The target was a thioredoxin-dependent peroxiredoxin.

Target sequence: MTQLTGGDTAPAFTLADADGNRVSLADYAGRNVVVYFYPKAATPGCTTEACDFRDNLSSLDAAGYAVIGISPDSVEEIRAFADAEALTFPLLADPDAAVAKAWGVWGEKTVGDRTFDGVIRSTFVLDGDGVVQRAEYGVDADGHVARLRAELGV

Starting minibinder: GAAAHRRYQARMLQAYYEFRHDMKEQFEREQRKRERRGASPGRLARLDREFKALLDEFLAFFDRVAAAGRLSTEDPEYKRHARRMEAHVAQ

Co-folded model of the target and the binder:
Amino acid sequence: MTQLTGGDTAPAFTLADADGNRVSLADYAGRNVVVYFYPKAATPGCTTEACDFRDNLSSLDAAGYAVIGISPDSVEEIRAFADAEALTFPLLADPDAAVAKAWGVWGEKTVGDRTFDGVIRSTFVLDGDGVVQRAEYGVDADGHVARLRAELGV
Amino acid sequence: GAAAHRRYQARMLQAYYEFRHDMKEQFEREQRKRERRGASPGRLARLDREFKALLDEFLAFFDRVAAAGRLSTEDPEYKRHARRMEAHVAQ
Repeated sequence: MTQLTGGDTAPAFTLADADGNRVSLADYAGRNVVVYFYPKAATPGCTTEACDFRDNLSSLDAAGYAVIGISPDSVEEIRAFADAEALTFPLLADPDAAVAKAWGVWGEKTVGDRTFDGVIRSTFVLDGDGVVQRAEYGVDADGHVARLRAELGV
Repeated sequence: GAAAHRRYQARMLQAYYEFRHDMKEQFEREQRKRERRGASPGRLARLDREFKALLDEFLAFFDRVAAAGRLSTEDPEYKRHARRMEAHVAQ
């Protein structure tokens, strides 16, 4: 899969949110948006990252940034995750990983002597025209949101 | 149906690998933080052995439920293993 770089138009998507409503990237036209991909709802790293976004959502919003989280979890799984962690920004279900693949965030991972394919934790900042301003692949969930805020001047 | 069950089992297999990957990364990160904060080599080695033992217990559980076609992140035994490893990493 080809990774995105600054200046690319981000691939379009329409995905279901935790309530089953259809959300398109085009719905964010005219706004900066942080789109982040995480491997699996309710794992410790993904929980840390989502909760850090939740805790900083008002600051990001005040600076003009919406936040969207995308994972290969089902609608039911992301609803349970949002409820358990009181997440207030959209989580979108990408169960066939089609959006992850189009954005170049699907790749080989290793645990012990096993390899498997999955979402590589990644974060993108898009402008109001859906153009990539920042693309980070392989982010460490610990401290990620604080670093992103510093980079954005938020 | 059978096709839906196979898809669910494939998703659960993915979820088990993702959890294992995430826990190992977090444990290694915490060990690096402990080392930077001056933890003794003896303490670091003990924590490594304890984490490996917890992981071995999880993998034994995984082998049983995978063989039976009963992988689920909603399984109370899965949740108990997950909580034990999370608590160990946080100490």

All structures and binding outcomes described here were predicted computationally, and none was measured.

The first step was D22Q, in the binder's first helix. Asp22 had packed against the target's Thr43 and Pro44, hydrogen-bonded to the backbone of Gly45 and formed a salt bridge with Arg121. With D22Q, the binder was predicted to rank far below the starting design. The variant could not be placed on the target with confidence. Glutamine is longer and uncharged, so the likely problem was the loss of a short carboxylate able to reach both a backbone amide and an arginine. Asp22 stayed.

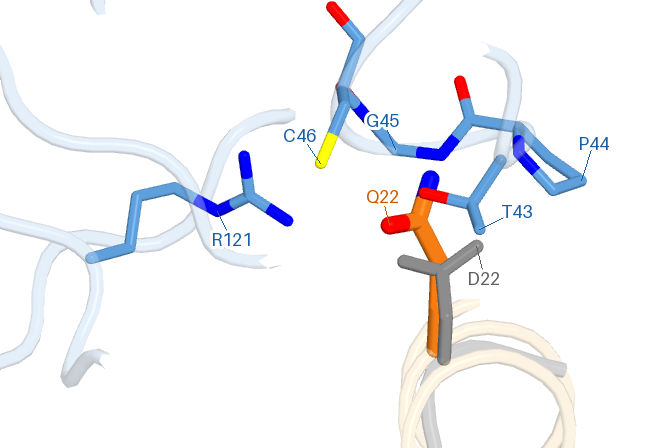
D22Q laid onto the earlier design's pose near the target's Thr43, Pro44, Gly45 and Arg121, with the old side chain gray, the new one orange and target residues blue. Throughout, dashed lines are the polar contacts of just the one model drawn; a bond that most other predictions lack is treated as absent in the text.

Step two was K24Q, at a first-helix position where the lysine had made no lasting contact with the target. In terms of predicted binding, the substitution made the binder superior to the starting design. Gln24 had no consistent contact either, while the binder's Glu18 stopped packing on the target's Lys109 and its His21 left the target's Val111. The contacts did not explain the gain. K24Q was carried forward.

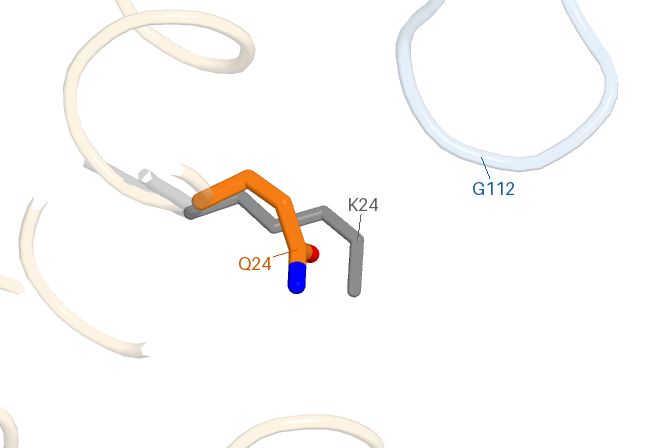
K24Q, shown with the target's Gly112.

Next came Y17E, also in the first helix. Tyr17 had hydrogen-bonded to the target's Arg114 and lain against both Arg114 and Phe116. In the model, this looked like a large downgrade from the best design so far. The pose shifted, and Glu17 touched only the target's Val111. The binder's Glu18 lost its salt bridge to the target's Lys109, and its Arg11 gained one to Asp73 but came close to the like-charged Lys40. A carboxylate was probably a poor cover for the ring of Phe116, even with an arginine nearby. The substitution was dropped.

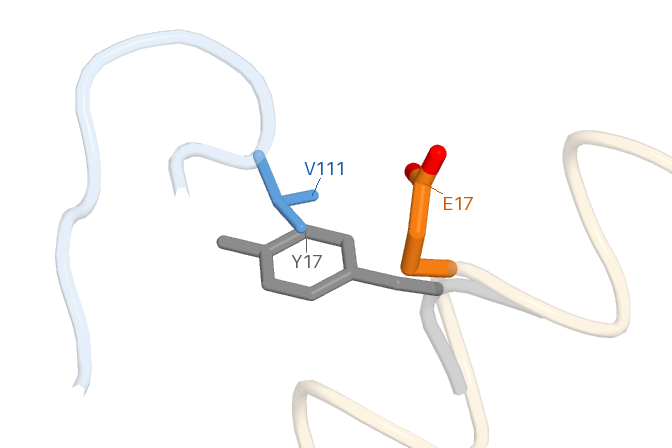
Y17E beside the target's Val111, with the old binder laid onto the new pose.

Step four, A15I, enlarged a first-helix alanine that had rested against the target's Lys40. The target was predicted to find this variant a much looser partner than the best design so far. Ile15 reached Thr43 as well as Lys40, but the pose moved and the binder lost hydrogen bonds from Gln14 to the target's Asp117 backbone and from Tyr17 to its Arg114. The branched side chain seemed too bulky for a spot where the helix ran close to the target. Ala15 was retained.

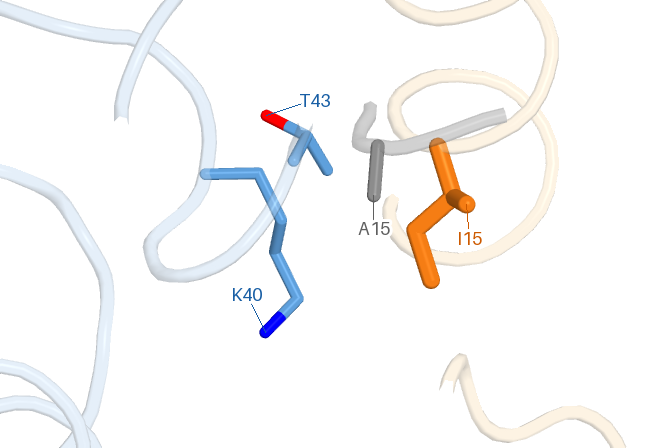
A15I with the target's Lys40 and Thr43, the old binder laid onto the new pose.

Step five combined E18D and E86I. Glu18, in the first helix, had packed on the target's Pro39, Lys40 and Phe116 and made a salt bridge with Lys109, while Glu86, in the third helix, had touched Pro44. The pair was likely a major setback relative to the best design so far. No reliable pose emerged. Aspartate kept the charge but may have been too short to fill the space at position 18, although the effect of Ile86 could not be separated out. Neither substitution was kept.

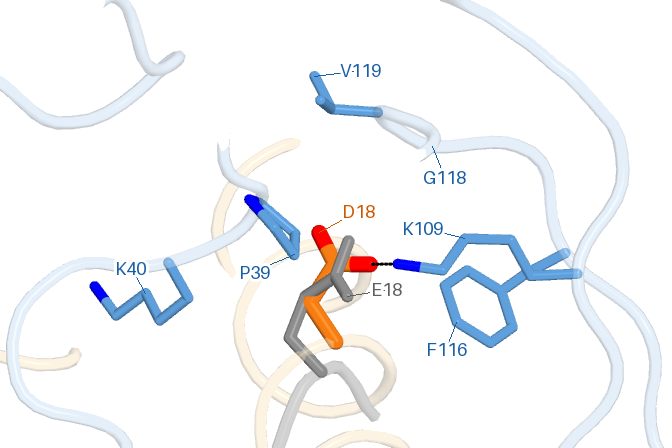
E18D among the target's Pro39, Lys40, Lys109 and Phe116.

Step six paired Y17M with E18Q. These neighbors had shared the target's Phe116, with Tyr17 also holding Arg114 and Glu18 contacting Pro39, Lys40 and Lys109. With both in place, the binder plausibly bound far worse than the best design so far. Again the model found no convincing arrangement of the complex. An aromatic ring and a charge had been removed together, and this step alone could not show which mattered more. Both substitutions were discarded.

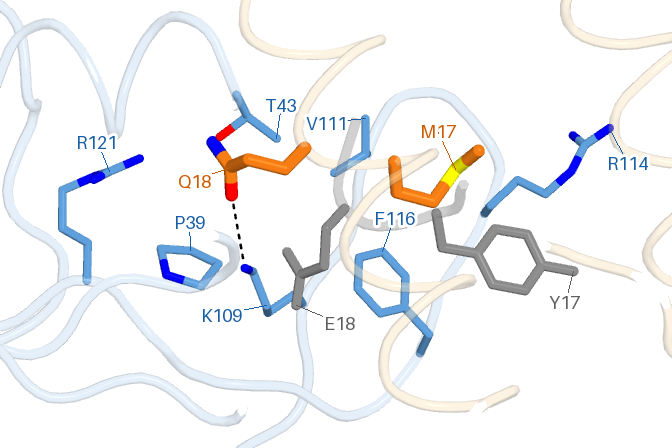
Y17M and E18Q near the target's Pro39, Lys109, Arg114 and Phe116.

Step seven introduced Y17L and H21F, one helical turn apart. Tyr17 had sat on the target's Arg114 and Phe116, and His21 on its Lys109 and Phe116. With these substitutions, the binder likely ranked above the best design so far. Leu17 kept both packing contacts without the hydrogen bond to Arg114, and Phe21 spread across Lys109, Thr110, Val111 and Phe116. Nonpolar side chains appeared to suit these target strands, where a valine, an aromatic ring and the hydrocarbon stem of a lysine offered a greasy surface. The gain belonged to the pair, and both were carried forward.

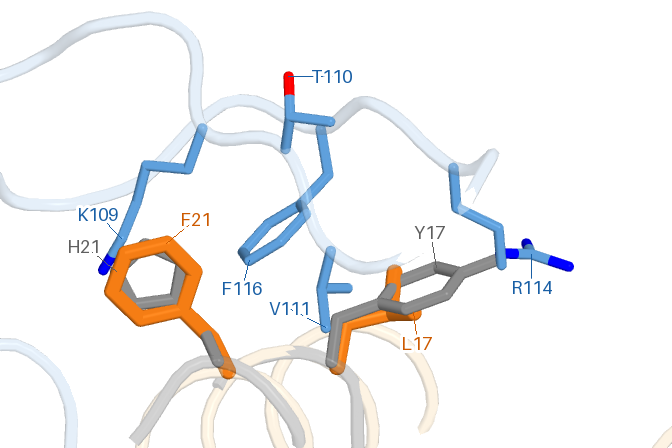
Y17L and H21F with the target's Lys109, Thr110, Val111, Arg114 and Phe116.

Step eight tested E18Q alone. Glu18 had still been paired with the target's Lys109 and packed against Pro39, Lys40 and Phe116. For binding the target, the substitution presumably made the binder far inferior to the best design so far. Gln18 kept Pro39 and a hydrogen bond to Lys109, but lost Lys40 and Phe116. The binder's Asp22 also traded its hydrogen bond to the target's Gly45 backbone for one to Thr43. The amide apparently gave up the salt bridge without offering good packing in return, which may also have accounted for step six. Glu18 stayed.

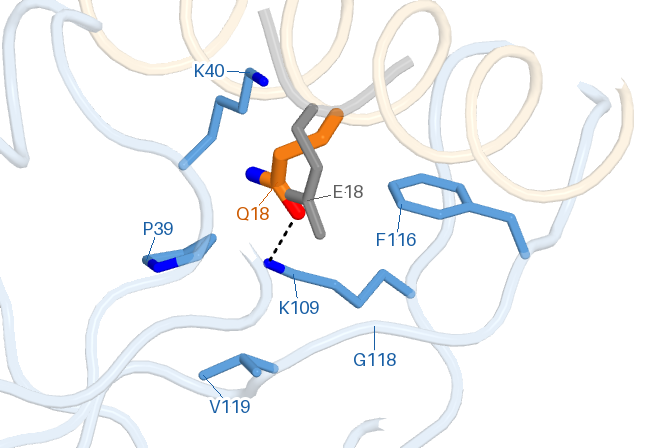
E18Q with the target's Pro39, Lys40, Lys109 and Phe116.

Step nine was R29T, farther along the first helix, where the arginine had formed a salt bridge with the target's Asp140 and packed on Asp142. By computation, it looked like an upgrade on the best design so far. Thr29 kept only the Asp142 contact, while the binder's Gln26 newly touched the target's Gly45 and its Phe62 reached Arg114. The salt bridge was evidently dispensable, and a smaller residue may have let the binder settle differently. R29T was carried forward.

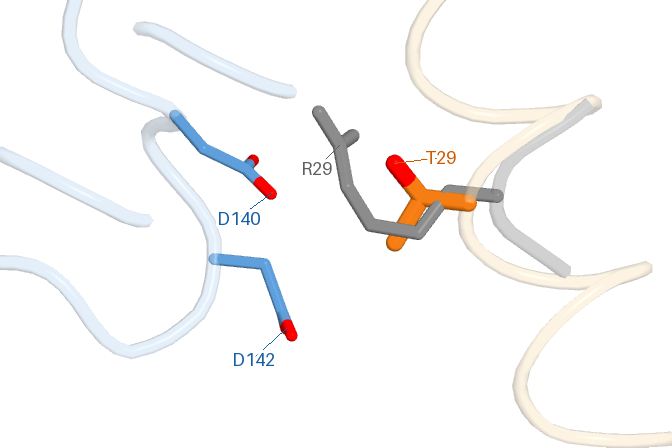
R29T beside the target's Asp140 and Asp142.

Step ten combined E18L, at the glutamate paired with the target's Lys109, and R20Q, at a first-helix arginine that had leaned on the target's Val111. The target was expected to find this variant about as tight a partner as the best design so far. Leu18 packed on Pro39, Lys40, Lys109 and Phe116, whereas Gln20 only grazed Val111. The binder's Gln24 gained contact with Val111 and hydrogen bonds to the backbone of Thr110 and Gly112, though contacts from its Gln26, Phe62 and Glu86 disappeared. A charge at position 18 was thus not essential in this pairing, perhaps because nonpolar packing or the new Gln24 bonds compensated. Neither substitution was adopted.

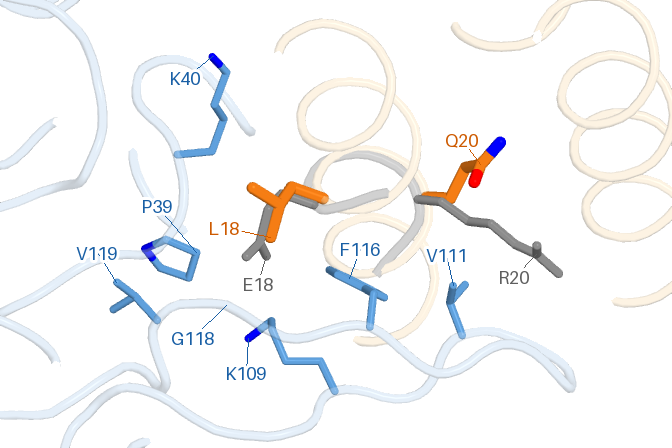
E18L and R20Q with the target's Pro39, Lys40, Lys109, Val111 and Phe116.

Step eleven, R20L, replaced only the arginine lying against the target's Val111. It was likely an improvement on the best design so far. Leu20 packed on the same valine, and the binder's Gln24 gained contact with it and a hydrogen bond to the target's Thr110 backbone. The binder's Asp22 added a hydrogen bond to Thr43, while its Phe21 left Val111 and the Gln26 and Phe62 contacts were lost. Leucine probably matched the nonpolar valine better than a flexible, charged arginine had. R20L was carried forward.

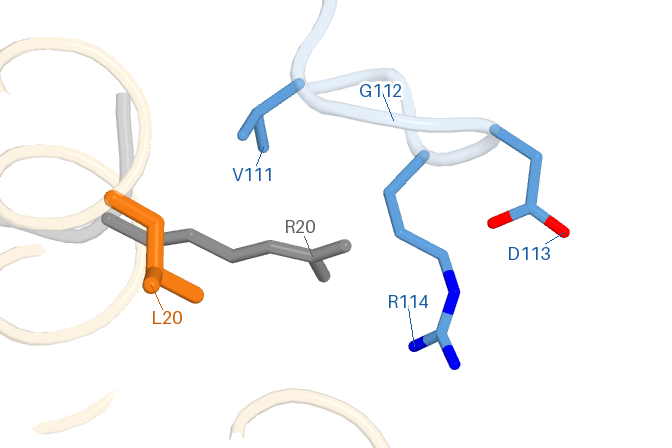
R20L near the target's Val111, Gly112, Asp113 and Arg114.

Step twelve, L17Y, restored the original tyrosine where Leu17 had by then been touching only the target's Phe116. The binder plausibly bound about as well as the best design so far. Tyr17 packed on Arg114 as well as Phe116, but the binder's Asp22 lost its salt bridge with the target's Arg121, and its Phe21 exchanged Thr110 for Val111. The tie suggested that Phe21 had supplied most of the gain in step seven, although the background had since changed. Leu17 remained.

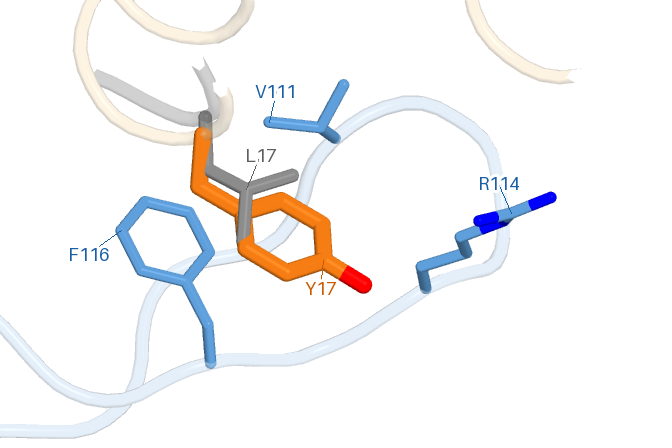
L17Y with the target's Val111, Arg114 and Phe116.

Step thirteen paired E18L with L20A. Glu18 had held the target's Pro39, Lys40, Lys109 and Phe116, and Leu20 had covered Val111. With these substitutions, the binder likely ranked below the best design so far. Leu18 missed Lys40 this time, and Ala20 scarcely reached Val111. The binder's Asp22 lost its hydrogen bond to the target's Thr43 and its packing on Pro44. Since Leu18 had been tolerated in step ten, the shrunken side chain at position 20 was a reasonable suspect, but it was not tested alone. Both were dropped.

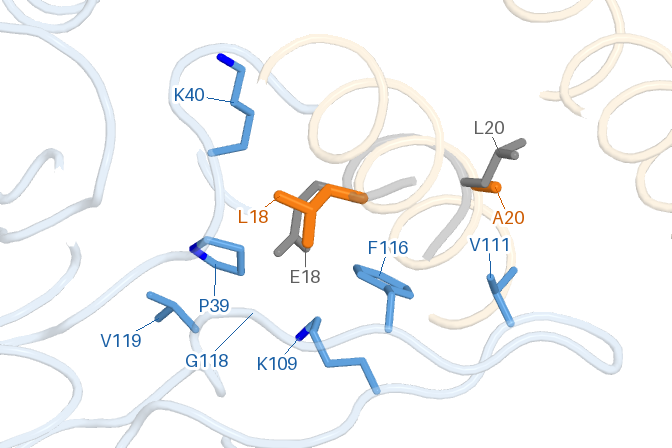
E18L and L20A with the target's Pro39, Lys40, Lys109, Val111 and Phe116.

Step fourteen, L20F, put an aromatic ring in place of the leucine on the target's Val111. Its predicted binding was on par with that of the best design so far. Phe20 packed on Val111, and no other contacts changed. Leucine presumably already covered what this small patch had to offer, and it was kept.

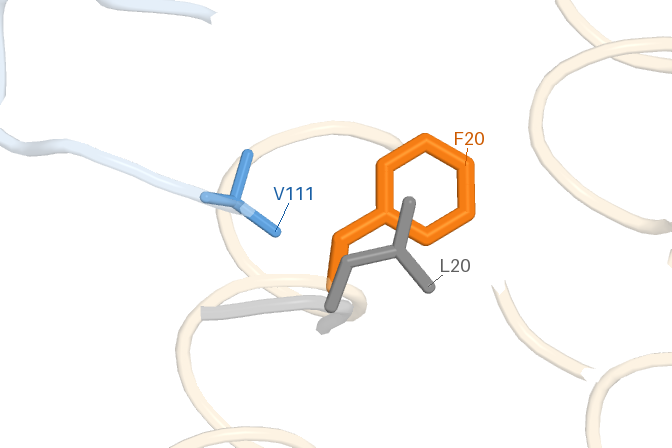
L20F against the target's Val111.

Step fifteen combined L13K and L17F in the first helix. Leu13 had made no persistent target contact, and Leu17 had rested on the target's Phe116. In the model, the pair looked like a wash against the best design so far. Lys13 also stayed clear of the target, while Phe17 packed on Arg114 and Phe116. The binder's Phe21 moved from the target's Thr110 to Val111, and its Gln24 lost Val111. Position 17 appeared to accept a ring as readily as leucine. Neither substitution was adopted.

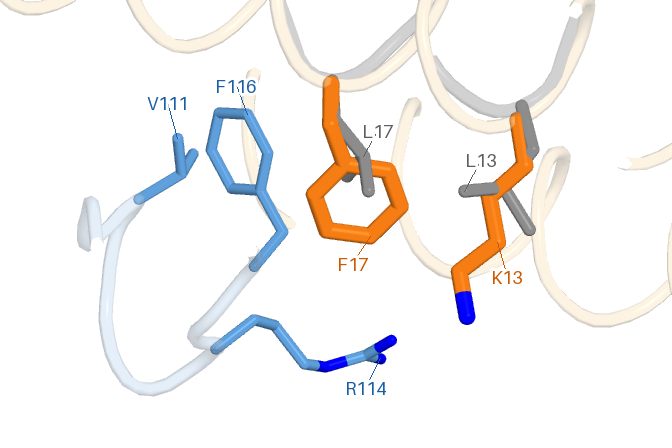
L13K and L17F, shown with the target's Val111, Arg114 and Phe116.

The best design overall came from step eleven and carried Y17L, R20L, H21F, K24Q and R29T. It was predicted to bind far better than the starting design, with a confidently modelled interface.

Final sequence: GAAAHRRYQARMLQAYLEFLFDMQEQFETEQRKRERRGASPGRLARLDREFKALLDEFLAFFDRVAAAGRLSTEDPEYKRHARRMEAHVAQ

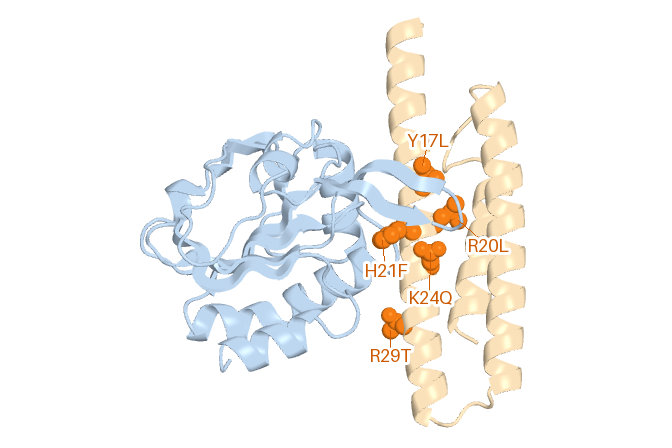
The final complex, with the target pale blue, the binder pale orange and the side chains that differ from the start as orange spheres.

The predictions favored a binder whose first helix carried a polar anchor beside a nonpolar patch. The anchor was Asp22, set against the target's Thr43, Pro44, Gly45 and Arg121, together with Glu18 at the target's Lys109. Leucine could stand in at position 18 in one pairing, but glutamine fared poorly. The patch consisted of leucine, tyrosine or phenylalanine at position 17 over the target's Phe116, leucine or phenylalanine at 20 over Val111, and phenylalanine at 21 across Lys109, Thr110 and Phe116. Around it, the predictions preferred glutamine at 24, which came to hydrogen-bond with the target's backbone, and threonine over arginine at 29. They argued against glutamine at 22, glutamate at 17 and a bulky branched residue at 15. Less certainly, because each was tried only in a pair, they also argued against shortening position 18 to aspartate or position 20 to alanine.